# Nanobody designs against Immunity protein 70

The target was Immunity protein 70, a bacterial protein, and the sequence used may represent just one of its domains. The site was a largely helical surface with exposed aromatic side chains, bordered by strands and an acidic loop.

Target sequence: MSVGLMVGYNWWTIGEGSLFNSFFSTIFIRLENNEWGSRYPVIMNKLYWGDVPFESVERGIEELLSIIEELKKFLPQDVIWDFEDLSLTPPWGNNIAEHITNLSHYFITSSGKDLIEVLLTSFRFALEHGQNVSVKSI

Starting nanobody sequence: QVQLQESGGGLVQAGGSLRLSCKASGITLSYYFTTWYRQAPGKERELVALINPGGNTETVDSVKGRFTISRDNVQNTVYLEMNNLKPEDTAVYYCNAQRNSWGPEYWGQGTQVTVSS

Modelled complex:
């Protein structure tokens, strides 16, 4: 199942829903210490659900910037593929590009872009245009 | 095998109260967005209340102040406490669990709530 972000009529490609879920799984386990939404309520409750109201967009940007800084502290092998089953691993295993040295730049969209940068770009666009951010599946 | 089992429905007079339960097996509800929906005869199914993995809740305006959603993580059960019931609340109430709006979704079979005037 493929997903992307919609802001008004503008689209940003993410890719496989399982990849996007691993981003949230990693935040939950590594950054929130198994306490869902305790540090990043906009990302974990609104974006993960699939709809970030405009009123939450600015806070979401602040949360994403903090997530980037915290994820620099983790190695690629620290990724959590699925918070519901910690025995699952990414389908690419340890086949990770040499330049990816930590989790802050580990998540790559199906179009080859940094996932967190795509999120920041879409949120900043939404903030500038007074719009919500929605997750849509294809 | 995932199952959601609703209970607690029935016939009640206007102004009365009921508590619905949604007990889950095969999934852990604290990882899920759990939603109560209702469907009156001839109408579209509508969202009533939602509780997220972190325990935060939302209710629709038509039931705000009268209905409360909650979760017991030990019993793996989500509740809908319904107070000051009105005939307009008559519907089949369904429990739904989703990880998110673009992920896996599970439904209970529903429980009938009938409010007499």

Numbering is sequential along each chain rather than following an antibody scheme. All structures and binding changes were computed from predicted interfaces, not measured. Each design was made from, and compared with, the working design, meaning the best one up to that point.

## Asparagine 100 to tyrosine

The binder's Asn100, in CDR3, hydrogen-bonded to target Tyr48 and lay against both that ring and Trp49. With tyrosine here, the design underperformed badly in silico and was dropped. No reliable binding pose emerged, possibly because another large ring could not fit beside the target's aromatics.

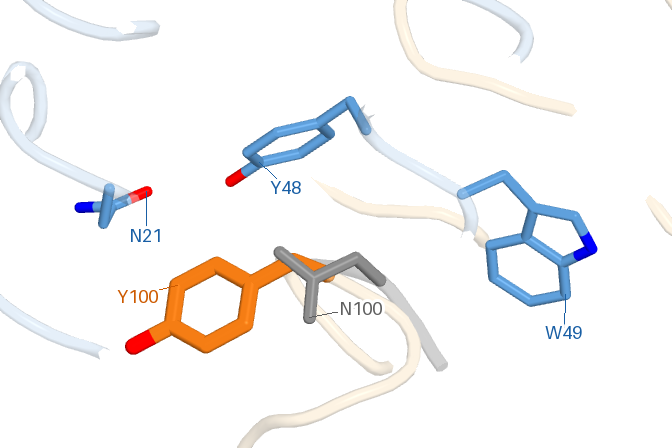
Asparagine 100 to tyrosine near target Asn21, Tyr48 and Trp49, with the old side chain gray, the new one orange and target residues blue. In every panel, a dashed line is a polar contact in that particular model; a bond that most other predictions lack is treated as absent in the text.

## Phenylalanine 33 to leucine

Phe33, in the binder's CDR1, rested on target Asn45, Tyr48 and Trp49. Leucine was predicted to weaken binding greatly and was not kept. It reached only Trp49, and binder Ser101 lost its backbone-to-backbone hydrogen bond with that residue. Hydrophobicity alone apparently could not substitute for a broad, flat ring.

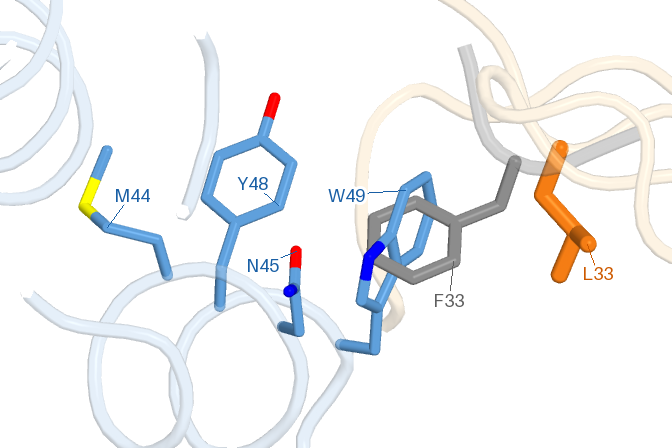
Phenylalanine 33 to leucine beside target Asn45, Tyr48 and Trp49.

## Asparagine 100 to aspartate

This replacement put a similarly sized acid in place of the amide touching target Tyr48 and Trp49. Predicted affinity decreased, so asparagine stayed. Asp100 still touched Tyr48 but lost the hydrogen bond to it and the contact with Trp49. A charge, which is costly to strip of water, probably suited this aromatic setting poorly.

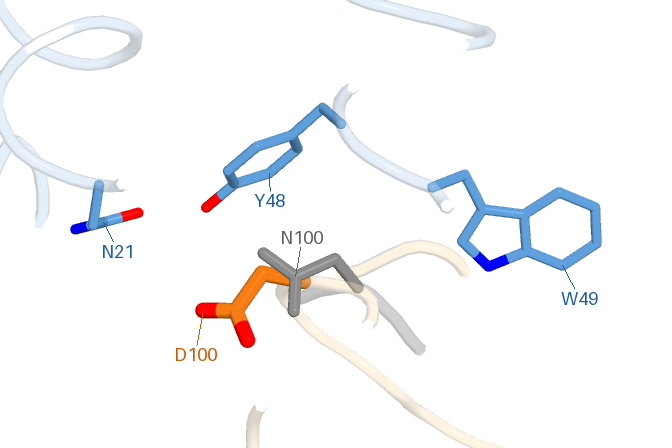
Asparagine 100 to aspartate near target Tyr48 and Trp49.

## Tryptophan 102 to proline

The binder's Trp102 nestled among target Val3, Gly17, Phe20, Asn21, Tyr48 and Val135, and hydrogen-bonded to the Tyr48 backbone. The proline design was expected to be a far weaker binder and was discarded. It could not be placed on the target with confidence. Proline likely left this mostly nonpolar pocket unfilled, and may also have distorted CDR3.

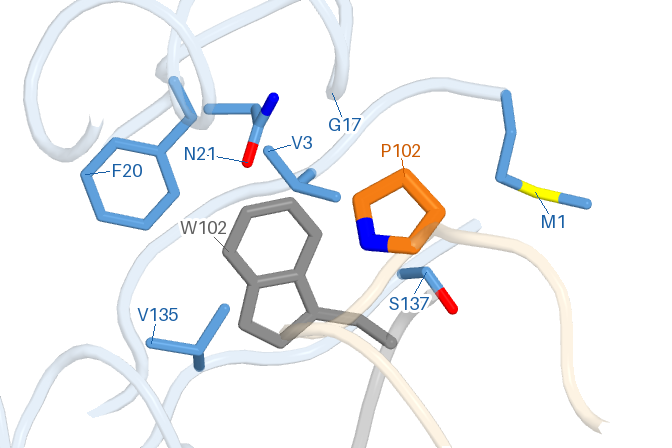
Tryptophan 102 to proline among target Val3, Gly17, Phe20, Asn21 and Val135.

## Arginine 99 to glutamine

Arg99 of the binder formed salt bridges with target Asp82 and Glu84 and leaned on Phe83. Glutamine underperformed in silico, and arginine remained. Gln99 touched target Tyr48 and Phe83 and hydrogen-bonded to Glu84, but a neutral amide presumably complemented the acidic loop less well than a positive charge.

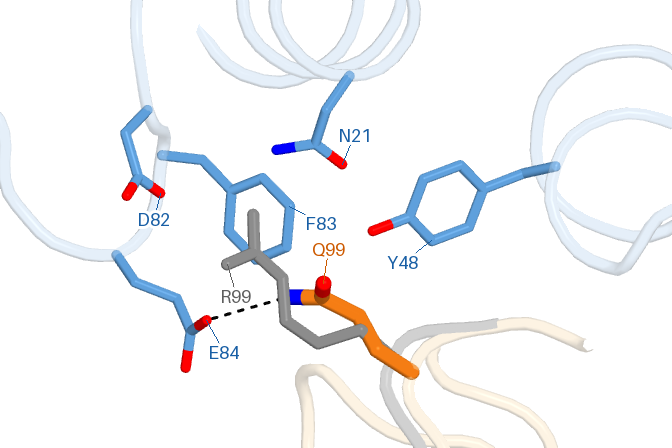
Arginine 99 to glutamine beside target Asp82, Phe83 and Glu84.

## Phenylalanine 33 to serine

Here the ring spanning target Asn45, Tyr48 and Trp49 gave way to a small polar group. The replacement was predicted to weaken binding and was set aside. Ser33 only grazed Trp49, and binder Asn52 lost its hydrogen bond to target Asn45. Lost ring packing was again the likely cause, though the contacts did not explain why serine cost less than leucine.

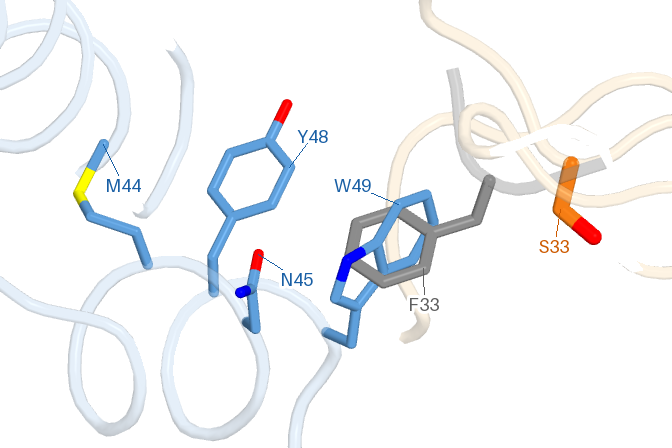
Phenylalanine 33 to serine beside target Asn45, Tyr48 and Trp49.

## Isoleucine 27 to arginine, asparagine 56 to tyrosine, serine 101 to threonine and glycine 103 to serine

The binder's Ile27 barely reached target Glu84, Asn56 brushed target Asn45, and Gly103 had no consistent partner. Ser101 lay on target Trp49 and hydrogen-bonded to its backbone through both main chain and side chain.

Together, the replacements outperformed the start in silico, and this became the working design. Arg27 formed a salt bridge with target Glu84, and Tyr56 hydrogen-bonded to target Lys46. Thr101 preserved serine's interactions, Ser103 found no steady partner, and binder Trp102 added contact with target Phe24. The new polar interactions plausibly helped, but no single replacement could be credited.

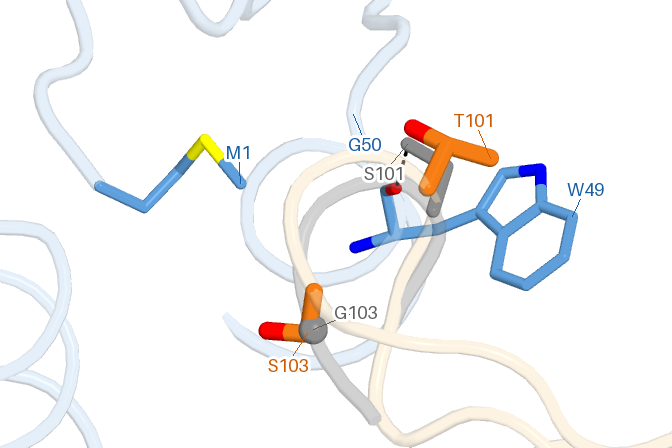
Serine 101 to threonine and glycine 103 to serine, with target Met1, Trp49 and Gly50.

## Threonine 101 to isoleucine

The binder's Thr101 sat against target Trp49 and hydrogen-bonded to its backbone. With isoleucine, predicted affinity fell sharply, so threonine was retained. Ile101 touched target Val135 instead, and the hydrogen bonds to Trp49 disappeared. Isoleucine branches like threonine but is larger and lacks the hydroxyl, and either difference could have mattered.

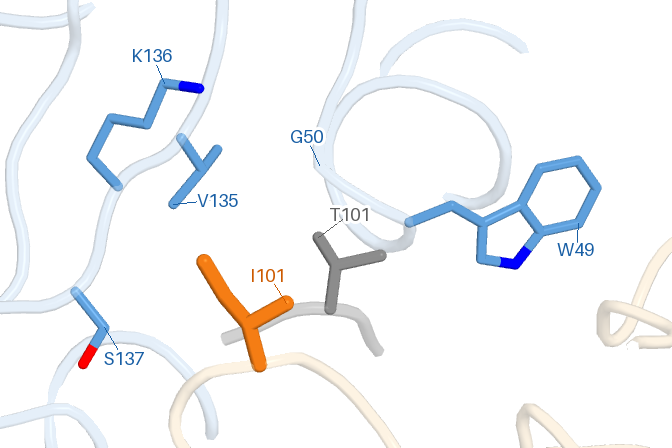
Threonine 101 to isoleucine near target Trp49, Gly50 and Val135.

## Arginine 27 to tyrosine

Arg27, in the binder's CDR1, lay against target Glu84 and formed a salt bridge with it. The tyrosine design was expected to be a weaker binder and was not adopted. Tyr27 hardly touched Glu84, and although binder Thr28 and Tyr32 gained hydrogen bonds to that acid, contacts loosened elsewhere. The comparison suggested that positive charge was useful here.

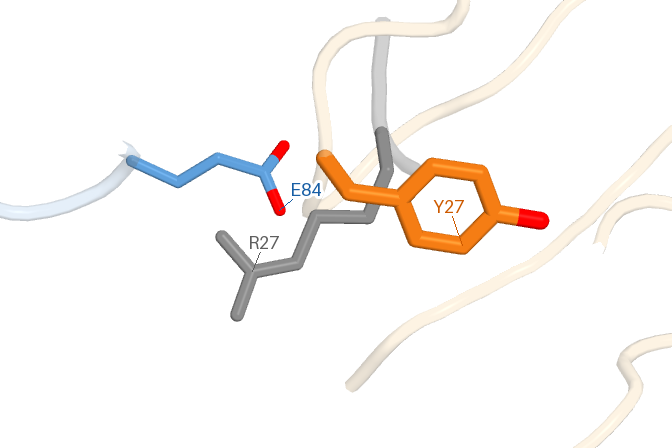
Arginine 27 to tyrosine beside target Glu84.

## Glycine 55 to aspartate

Gly55, in the binder's CDR2, made no lasting contact with the target. Aspartate was predicted to strengthen binding and entered the working design. Asp55 made no lasting contact either, so the interface did not explain the gain. An effect on loop shape or long-range electrostatics was possible.

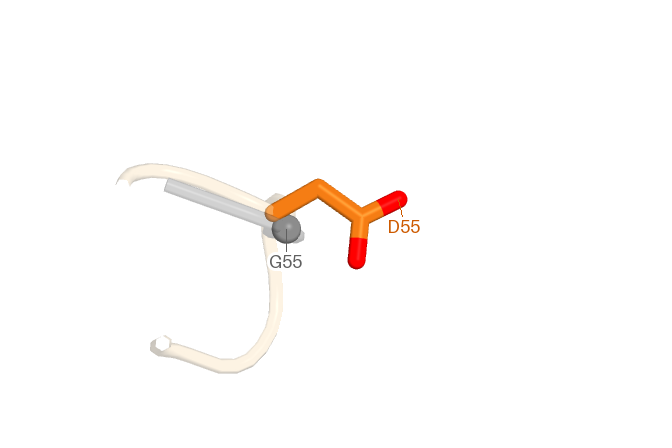
Glycine 55 to aspartate, with no target residue near enough to be drawn.

## Glutamine 98 to alanine

The binder's Gln98 rested against target Trp49. Predicted affinity increased with alanine, which was carried forward. Ala98 had no steady contact with the target, and no new interaction accounted for the result. Removing a flexible polar side chain may have eased crowding around Trp49.

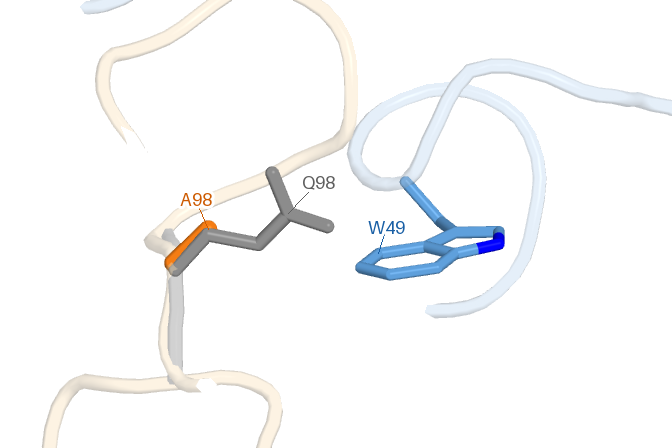
Glutamine 98 to alanine near target Trp49.

## Arginine 27 to proline, tyrosine 32 to phenylalanine, leucine 50 to phenylalanine and threonine 101 to glutamine

In the working design, Arg27 paired with target Glu84 and Tyr32 skimmed it. Leu50 and Thr101 touched target Trp49, the latter also through hydrogen bonds.

The combination underperformed by a wide margin in silico and was rejected. Pro27, Phe32 and Phe50 had no steady partners. Gln101 kept the main-chain bond to Trp49, but its side chain bonded to target Asp51 instead. Binder Arg99 also lost its salt bridge to target Asp82. A looser hold on the acidic loop may have contributed, though the replacements' effects could not be separated.

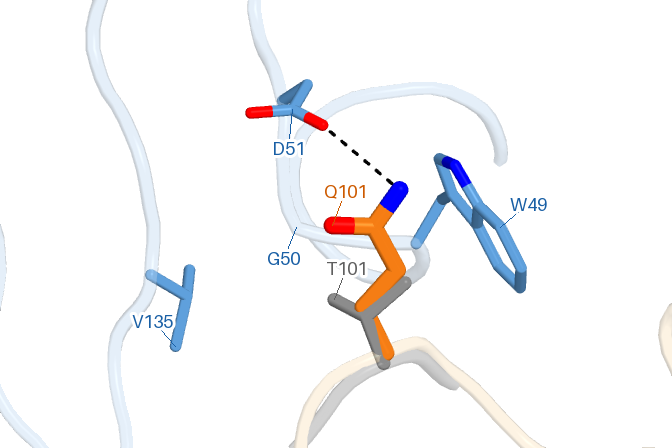
Threonine 101 to glutamine near target Trp49, Gly50 and Asp51.

## Phenylalanine 33 to asparagine

The binder's Phe33 still covered target Asn45, Tyr48 and Trp49. Asparagine lowered predicted affinity substantially and was not retained. Asn33 touched only Trp49, and binder Tyr56 lost its hydrogen bond to target Lys46. Like leucine and serine, it seemed unable to span the surface that the ring had covered.

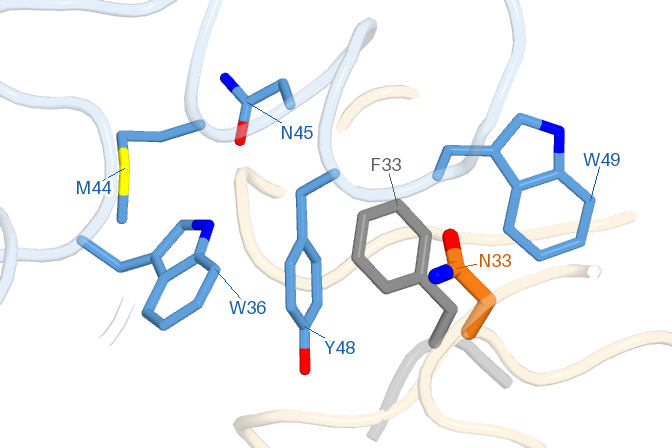
Phenylalanine 33 to asparagine beside target Asn45, Tyr48 and Trp49.

## Glutamate 58 to aspartate

Glu58, in the binder's CDR2, formed a salt bridge with target Lys46. The aspartate design was expected to bind more weakly, and glutamate stayed. Asp58 had no stable contact, and binder Leu50 no longer touched target Trp49. The charge was unchanged, so the shorter side chain probably failed to reach the lysine.

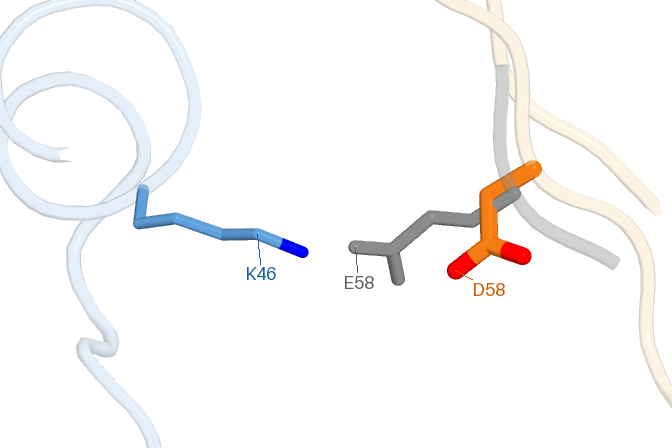
Glutamate 58 to aspartate near target Lys46.

## Tyrosine 31 to aspartate, tyrosine 32 to isoleucine, phenylalanine 33 to glutamine and arginine 99 to histidine

The binder's Tyr31 lay on target Phe83 and Glu84, with Tyr32 just brushing Glu84. Phe33 covered target Asn45, Tyr48 and Trp49, while Arg99 touched Tyr48 and Phe83 and paired with Asp82 and Glu84.

These replacements were predicted to weaken binding severely and were dropped. No trustworthy pose was found. Losing aromatic packing and a positive charge while placing an acid near the acidic loop could all have hurt, but individual contributions were unknown.

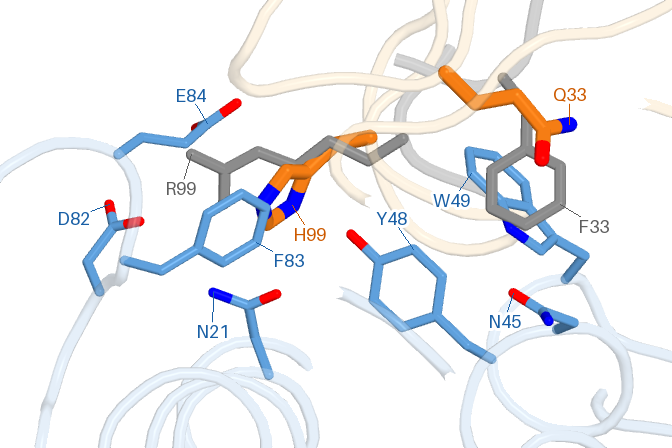
Arginine 99 to histidine and phenylalanine 33 to glutamine, with target Tyr48, Trp49, Asp82 and Glu84.

## Threonine 101 to leucine

Thr101 of the binder engaged the target's Trp49 backbone through its own main chain and its hydroxyl. Leucine gave a much weaker expected binder and was not kept. Leu101 retained the packing and the main-chain bond but could not supply the side-chain bond, which pointed to the hydroxyl, or a compact size, as the important feature.

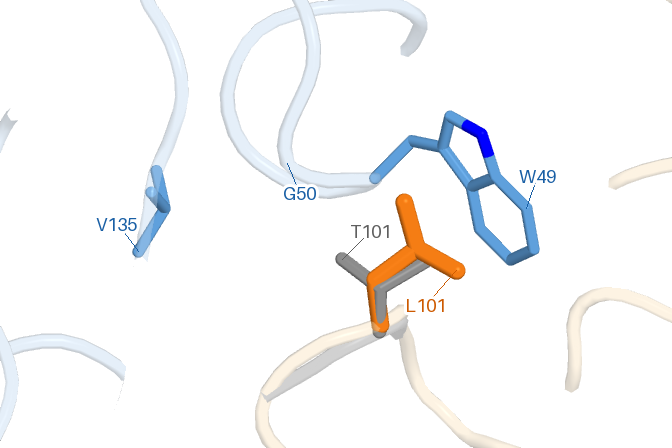
Threonine 101 to leucine near target Trp49, Gly50 and Val135.

## Threonine 101 to isoleucine, with Asp55 and Ala98 present

Isoleucine again replaced the threonine hydrogen-bonded to target Trp49, this time in the updated working design. It underperformed heavily in silico and was discarded. Ile101 touched target Gly50 and Val135 instead of Trp49, and binder Phe33 lost contact with target Asn45 and Tyr48. The extra nonpolar bulk appeared to disturb the fit beyond its own position.

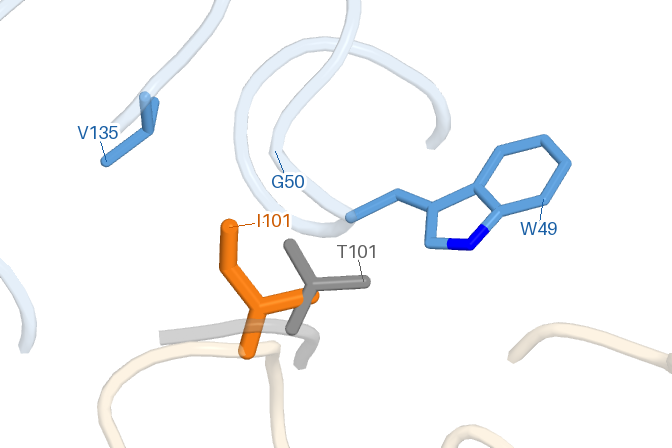
Threonine 101 to isoleucine beside target Trp49, Gly50 and Val135.

## The final design

The best design carried Arg27, Asp55, Tyr56, Ala98, Thr101 and Ser103. Its interface was modelled with confidence, and its predicted affinity was far higher than that of the start.

Final nanobody sequence: QVQLQESGGGLVQAGGSLRLSCKASGRTLSYYFTTWYRQAPGKERELVALINPGDYTETVDSVKGRFTISRDNVQNTVYLEMNNLKPEDTAVYYCNAARNTWSPEYWGQGTQVTVSS

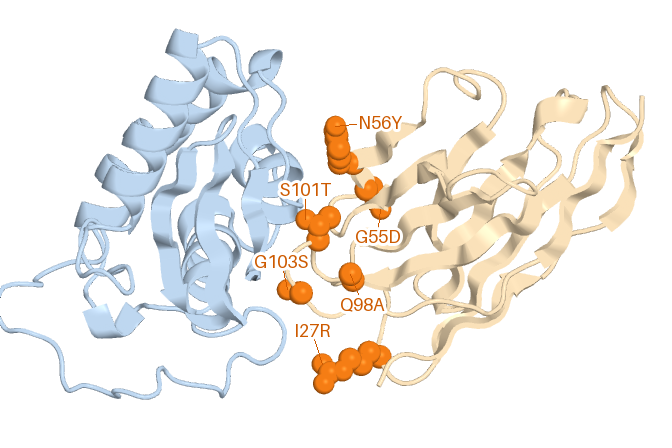
The whole final complex, with the target pale blue, the binder pale orange and side chains that differ from the start as orange spheres.

## What the predictions favored

Around target Tyr48 and Trp49, the predictions favored an aromatic ring at binder position 33, a compact neutral amide at 100 and a small hydroxyl-bearing side chain at 101. Binder Trp102 filled the neighboring pocket, though proline was the only alternative tested.

At the charged edges, they favored arginine at binder positions 27 and 99, facing the acidic loop around target Glu84, and the reach of glutamate at 58, facing target Lys46. Aspartate at 55 and alanine at 98 improved predicted binding without steady contacts, while the separate effects of Tyr56 and Ser103 remained unknown.

The replacements to avoid in these predictions were smaller, nonaromatic residues at binder position 33, tyrosine or aspartate at 100, larger nonpolar residues at 101, proline at 102, and those that neutralized or shortened a salt-bridging side chain.